A phenylalanine in a loop near the C-terminus marks this site on the target, large ribosomal subunit protein uL23. The starting binder, a nanobody, gathers hydrophobic side chains around its ring.

Target sequence: MSKRVLIRPYVTEKTTQQMQEGKYSFMCGLDATKTEIRRAVEHRYDGVEVEDVRTQVVPGKRRRQFRDGNMIEGRTSGFKKAIVDLDPDGEQIDFFEGI

Starting nanobody: QVQLQESGGGLVQAGGSLRLSCAASGRTFSIFNMGWFRQAPGKEREFVTAILRIGGRTNYADSVKGRFTISRDNAKNTAYLQMNSLKPEDTAVYYCAGVATSPSPSGGIEYYWGQGTQVTVSS

Structure prediction before any mutation:
């Protein structure tokens, strides 16, 4: 059973602009390595060639809640953001696979 | 909000050609990746082709490579599908689709569909 490497596209205003430069961002599992991410992207998106993978851990956010009159502190889950550069001579990601 | 409207479908003999159009309204067309899908009776909808918003980059299903050509004209807000060397197996309802990226609660990927146009290829 393989671990969860690619979770979903990571879309913000900045990453949408980066797609014009062939740079695609993904939310990935915290344990995903750059090699696993490259392999997963090339497997999921036929014909793409990954030139580079950069990763950044995005830590979970601290949350405070009142529960039964008490302050309880917790943390949301973090994730790994990957920025993937595709070879311009290869296929690009059109996102129709998400249909 | 975006509306996609296909046109150009019809009946054509095997070996013939047909050109489909997909006109978009409601938003600037140039922000979309555009694509065509088709669905034959009793089968699942399948990908035919896509053209990226950047510079005419295209993808084709193996079954249509060399016969179909997708293009776009951003000034007319229209995508085209030129279908040549048509076969009876190409008979289907053809759907235009658009994909735009934007920040949103749905994860920032928005999908739009036309209503479909019938293409029938007779032997």
């Amino acid at each position: 059973m393989s671990k969860r490497v690619l979770i979903r596209p990571y879309v913000t205003e900045k990453t949408t602009q980066q797609m014009q430069e062939g740079k695609y961002s993904f939310m990935c599992g915290l344990d995903a390595t750059k090699t696993e991410i490259r392999r997963a992207v090339e497997h999921r998106y036929d014909g793409v060639e990954v030139e580079d993978v950069r990763t950044q851990v995005v830590p979970g956010k601290r949350r405070r809640q009142f529960r039964d009159g008490n302050m309880i502190e917790g943390r949301t889950s973090g994730f790994k953001k990957a920025i993937v550069d595709l070879d311009p001579d290869g296929e690009q990601i059109d996102f129709f696979e998400g249909i | 909000q975006v509306q996609l409207q296909e046109s150009g479908g019809g009946l054509v003999q095997a070996g013939g050609s047909l050109r489909l159009s997909c006109a978009a309204s409601g938003r600037t067309f140039s922000i979309f990746n555009m694509g065509w899908f088709r669905q034959a009776p009793g089968k699942e909808r399948e990908f035919v082709t896509a053209i990226l918003r950047i510079g005419g980059r295209t993808n084709y299903a193996d079954s249509v490579k060399g016969r179909f050509t997708i293009s776009r004209d951003n000034a007319k807000n229209t995508a085209y599908l030129q279908m040549n060397s048509l076969k009876p197996e190409d008979t289907a309802v053809y759907y235009c689709a658009g994909v735009a990226t934007s920040p949103s609660p749905s994860g920032g990927i928005e999908y739009y569909w036309g209503q479909g146009t019938q293409v029938t290829v007779s032997s």

That residue is target F96, and the binder meets it with F37, A50, A97 and V99. Below, target residues are labelled as such and all others are the binder's, numbered sequentially rather than by an antibody scheme. Every structure and binding outcome here comes from a prediction model, not an experiment.

## Variant 1: G98L

With G98L in CDR3, predicted affinity falls. The glycine only grazes target F96, and the leucine variant cannot be placed reliably on the target. There may be no room for a side chain here, so the starting design remains the current lead.

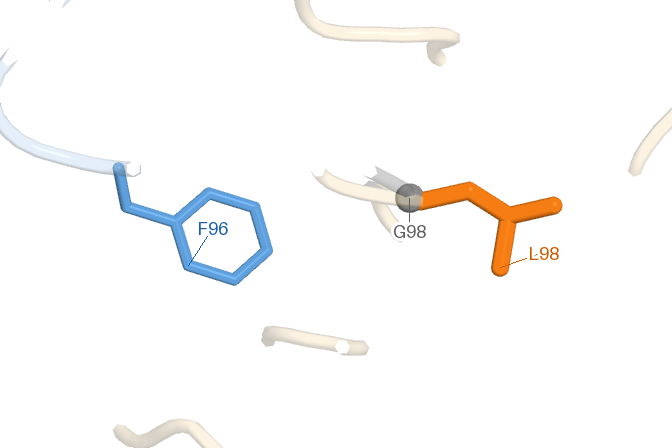
G98L overlaid on the earlier pose near target F96, with the old residue gray, the new one orange and the target blue. Throughout, dashed lines are the polar contacts of just the one model drawn; the text follows the consensus of the predictions, so the two can differ.

## Variant 2: I54Q and G108I

Pairing I54Q in CDR2 with G108I in CDR3 lowers predicted affinity. I54 rests on target Q20, G108 brushes target V11, and the variant has no dependable pose. Either added polarity at 54 or added bulk at 108 could be responsible.

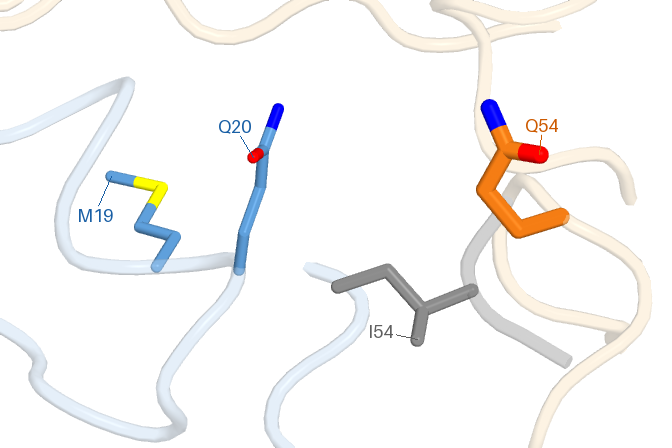
I54Q overlaid on the earlier pose, beside target M19 and Q20.

## Variant 3: T101Q

The CDR3 swap T101Q makes predicted affinity fall. T101 lies against target T16 and hydrogen-bonds to it. Glutamine is also polar but perhaps too long for that spacing; its own contacts are uncertain.

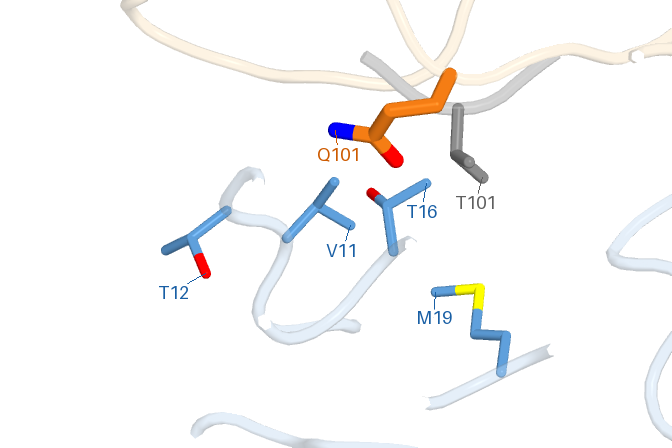
T101Q overlaid on the earlier pose, near target V11, T12, T16 and M19.

## Variant 4: R53N

After R53N in CDR2, predicted affinity rises, and this variant becomes the current lead. The arginine only skims target T16 and Q20, and the asparagine makes no lasting contact, so the contacts do not explain the gain.

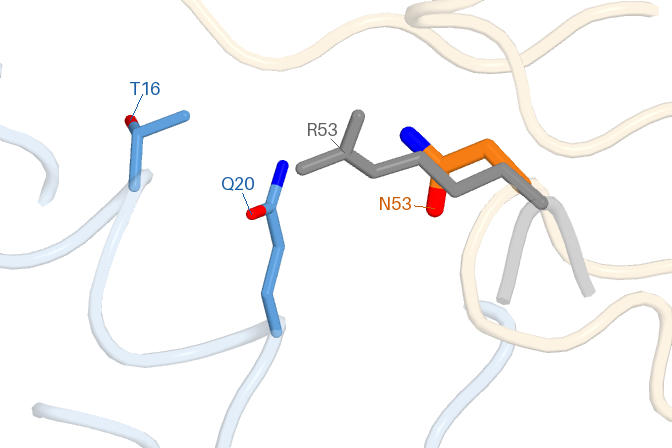
R53N with target T16 and Q20.

## Variant 5: I54S

I54S in CDR2 sends predicted affinity sharply down. In the current lead, I54 leans on target M19 and Q20, both helical residues. No clear pose emerges with serine, which is probably too small and polar to cover that surface.

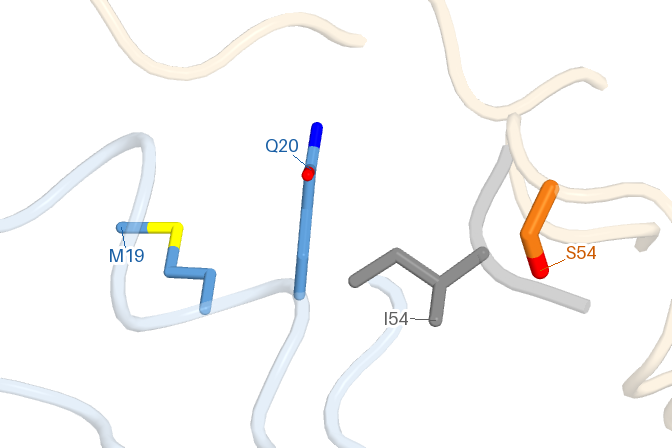
I54S overlaid on the earlier pose, next to target M19 and Q20.

## Variant 6: A97I, V99W and S106Q

When CDR3 takes A97I, V99W and S106Q, predicted affinity falls steeply. A97 and V99 sit against target F96, while S106 just reaches target R8. Crowding around the ring could explain why the variant finds no convincing fit, though no swap is tested alone.

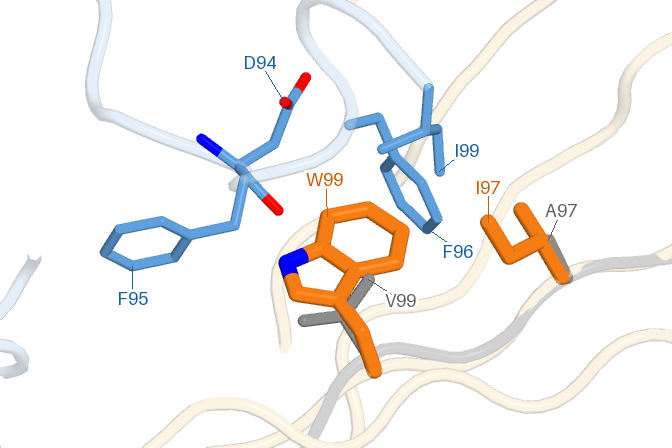
V99W and A97I overlaid on the earlier pose, with target D94, F95, F96 and I99.

## Variant 7: N33Q and G107L

N33Q in CDR1 and G107L in CDR3 bring a large rise in predicted affinity. N33 hydrogen-bonds to the backbone of target D94. One methylene longer, Q33 bonds to target D94 and the backbone of target F95, and touches target F96. L107 only brushes target R8, much as the glycine does.

The binder also shifts, bringing F32 onto target V11, M19 and F95. L52 leaves target Q92 and D94, and R57 loses its bond to the backbone of target P88. Both swaps enter the current lead.

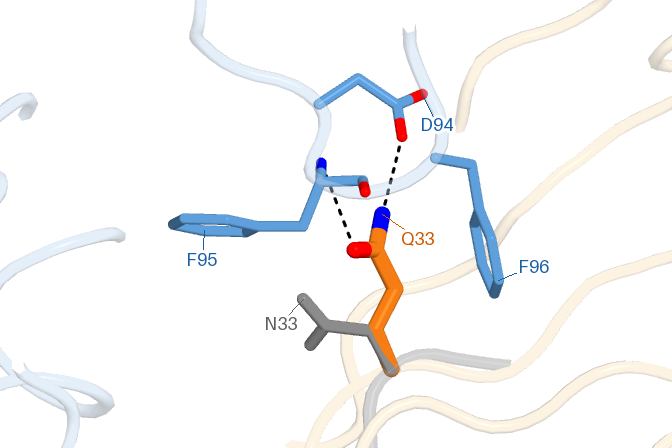
N33Q with target D94, F95 and F96, the old binder overlaid on the new pose.

## Variant 8: I109E

With I109E in CDR3, predicted affinity drops a long way. I109 covers a nonpolar patch formed by target P9, V11 and F95, and the variant has no trustworthy pose. Burying a charge there may be costly, at least with the loop as it stands.

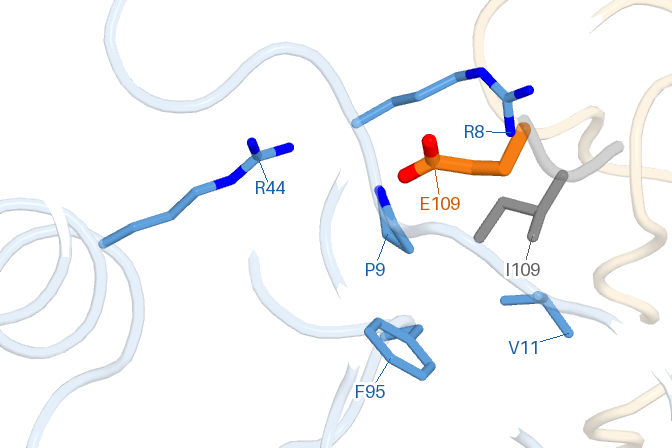
I109E among target R8, P9, V11, R44 and F95.

## Variant 9: S106L, L107P and Y111D

The CDR3 swaps S106L, L107P and Y111D cut predicted affinity heavily. Y111 bonds to the backbone of target F95 and lies across target F95, F96 and I99, a surface aspartate could hardly cover. Proline might also disturb the neighbouring bond from the S106 backbone to target R8. The new contacts are unresolved, and the causes cannot be separated.

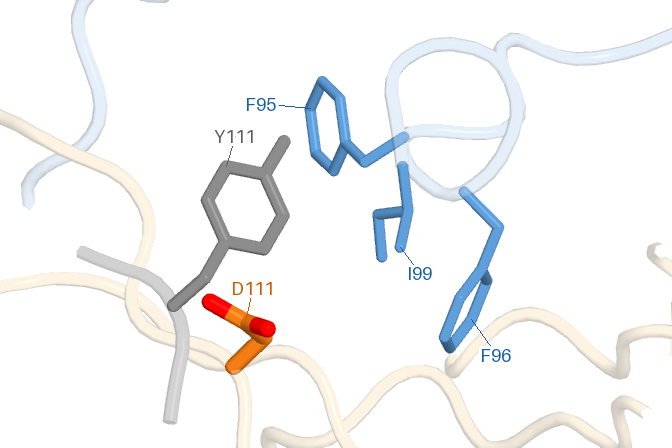
Y111D beside target F95, F96 and I99.

## Variant 10: Q33T

Q33T in CDR1 produces a large fall in predicted affinity. Short, branched threonine probably cannot reproduce glutamine's bonds to target D94 and the target F95 backbone, and the complex is left ill defined.

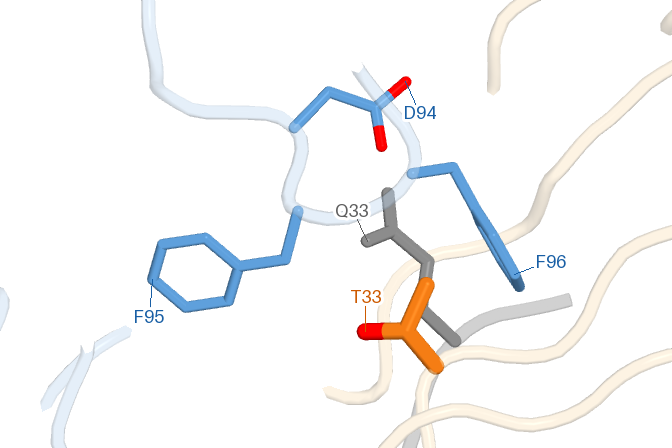
Q33T near target D94, F95 and F96.

## Variant 11: F32I, G35F and L52I

Combine F32I and G35F in CDR1 with L52I in CDR2, and predicted affinity falls sharply. F32 spans target V11, M19 and F95, L52 touches target M19, and G35 grazes target F96. The variant's placement is uncertain; losing one ring or forcing in another could each spoil the fit.

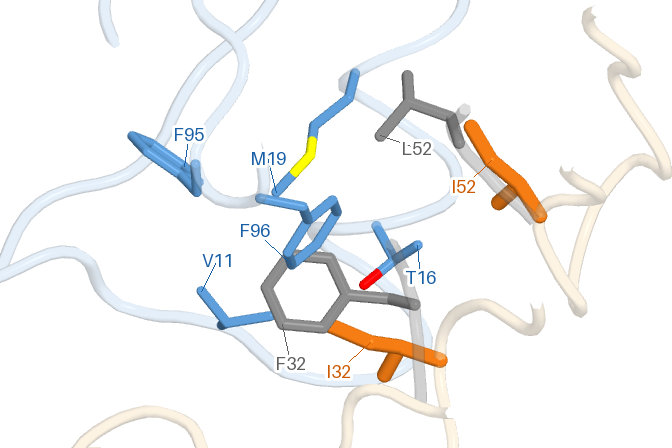
F32I and L52I with target V11, T16, M19, F95 and F96.

## Variant 12: F32Y, G35P and R57P

F32Y and G35P in CDR1, with R57P in CDR2, lower predicted affinity greatly. Proline cannot supply R57's hydrogen bond to target Y24, and tyrosine would bring a hydroxyl to F32's nonpolar patch. The prolines may also strain the backbone. Without a reliable pose, all remain possible causes.

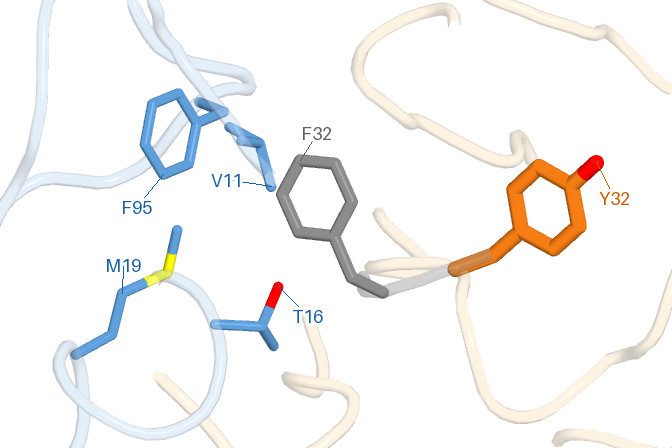
F32Y overlaid on the earlier pose, near target V11, T16, M19 and F95.

## Variant 13: Q33N

Under the reversion Q33N, predicted affinity plunges. Asparagine keeps the amide but shortens its reach toward target D94 and F95, and no settled pose results. Because L107 is still present, this isolates position 33 and points to glutamine as the key to variant 7's gain.

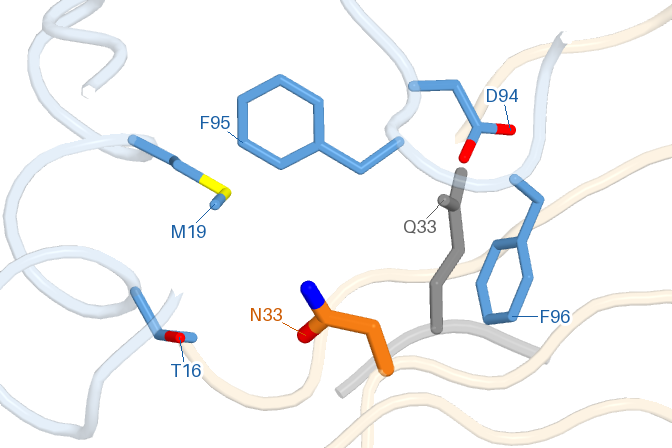
Q33N with target T16, M19, D94, F95 and F96.

## Variant 14: A50L, A97G and L107R

A50L in CDR2, with A97G and L107R in CDR3, takes predicted affinity far below the current lead's. Both alanines touch target F96, so leucine may crowd the ring while glycine leaves a gap. R107 could also repel target R8. The variant docks too uncertainly to tell.

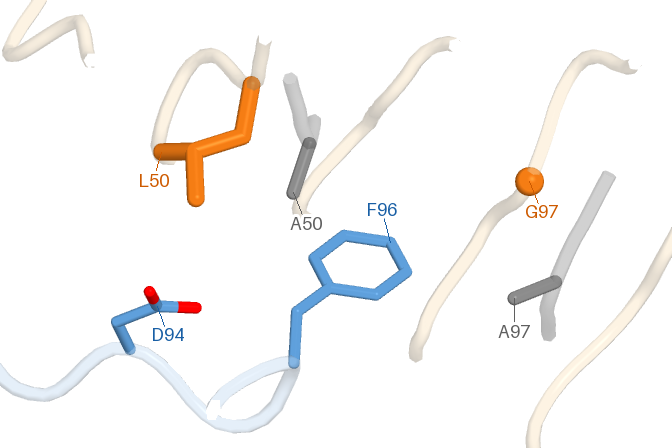
A50L and A97G near target D94 and F96.

## Variant 15: G55Y, L107G and G108R

With G55Y in CDR2 and L107G and G108R in CDR3, predicted affinity rises strongly. Where G55 hardly reaches target Q20, Y55 lies on target Q17 and Q20 and bonds to the former's backbone. The restored G107 uses its own backbone to bond to target R8 and the target V11 backbone, perhaps helped by glycine's flexibility. R108 rests against target R8 despite their like charges.

Meanwhile Q33 trades its bond to target D94 for one to the target I93 backbone. No swap can be credited alone, and all three pass into the current lead.

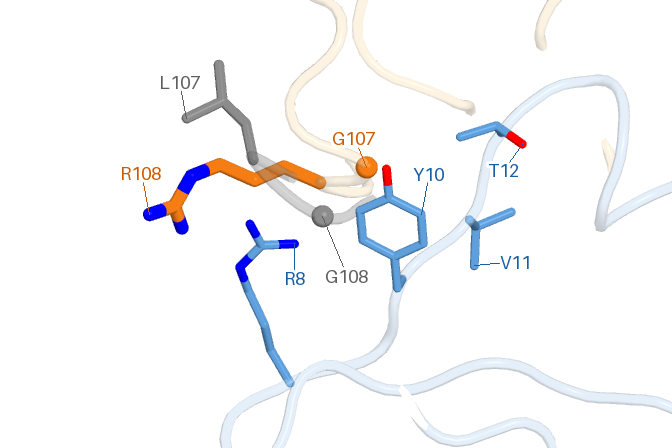
L107G and G108R with target R8, Y10, V11 and T12, the old binder overlaid on the new pose.

## Variant 16: F32R, R57W and A97W

F32R, R57W and A97W, one in each CDR, make predicted affinity fall steeply. R32 would put charge on a largely nonpolar patch, W57 would probably lose arginine's bonds to the backbones of target P88 and G90, and W97 could collide with target F96. No credible pose distinguishes these explanations.

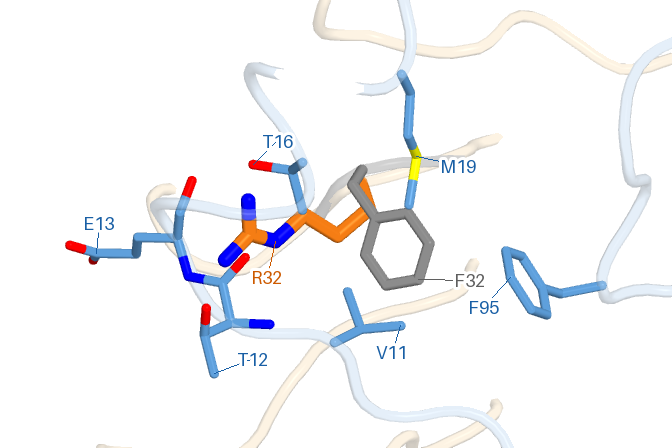
F32R overlaid on the earlier pose, near target V11, T16, M19 and F95.

## Variant 17: S102T, S104P and I109E

S102T, S104P and I109E in CDR3 leave predicted affinity about level, and the current lead stays. Positions 102 and 104 hold no stable contact before or after. E109 loses target P9 but still touches target V11 and F95, presumably through its methylenes. The swap so costly in variant 8 is tolerated here, possibly because the surrounding loop differs.

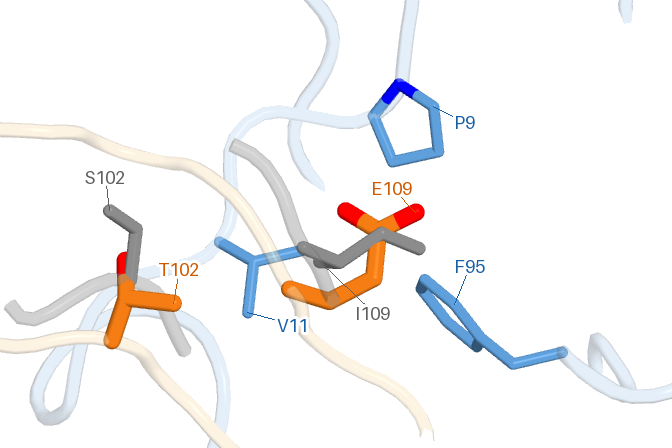
I109E and S102T with target P9, V11 and F95.

## What the target wants

The best design is variant 15, which carries N33Q, R53N, G55Y and G108R and has a confidently modelled interface. Its predicted affinity is far above the starting nanobody's.

Final sequence: QVQLQESGGGLVQAGGSLRLSCAASGRTFSIFQMGWFRQAPGKEREFVTAILNIYGRTNYADSVKGRFTISRDNAKNTAYLQMNSLKPEDTAVYYCAGVATSPSPSGRIEYYWGQGTQVTVSS

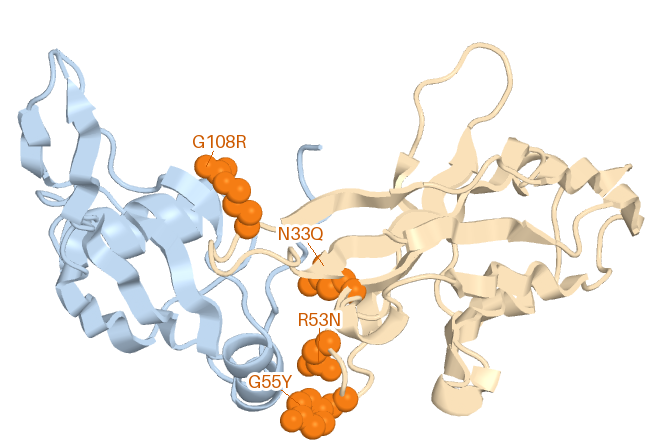
The final complex, with the target pale blue, the binder pale orange and side chains that differ from the start as orange spheres.

The predictions favor a close hydrophobic fit around target F95 and F96: small A50, A97 and V99, with aromatic F32, F37 and Y111. The clearest polar preference is glutamine at 33, long enough to bond to that loop's backbone.

Around this core, they favor isoleucine at 54 against the target helix and asparagine over arginine at 53. Y55 on the helix, G107 beside target R8 and V11, and R108 are supported only as a group. R57 bonds to the backbone of target P88 and G90, though it is never tested alone.

The predictions argue against shortening 33, putting serine at 54, enlarging 98 or 101, and probably any added bulk around target F96. Isoleucine is the safer choice at 109, where tolerance for charge depends on the rest of the binder.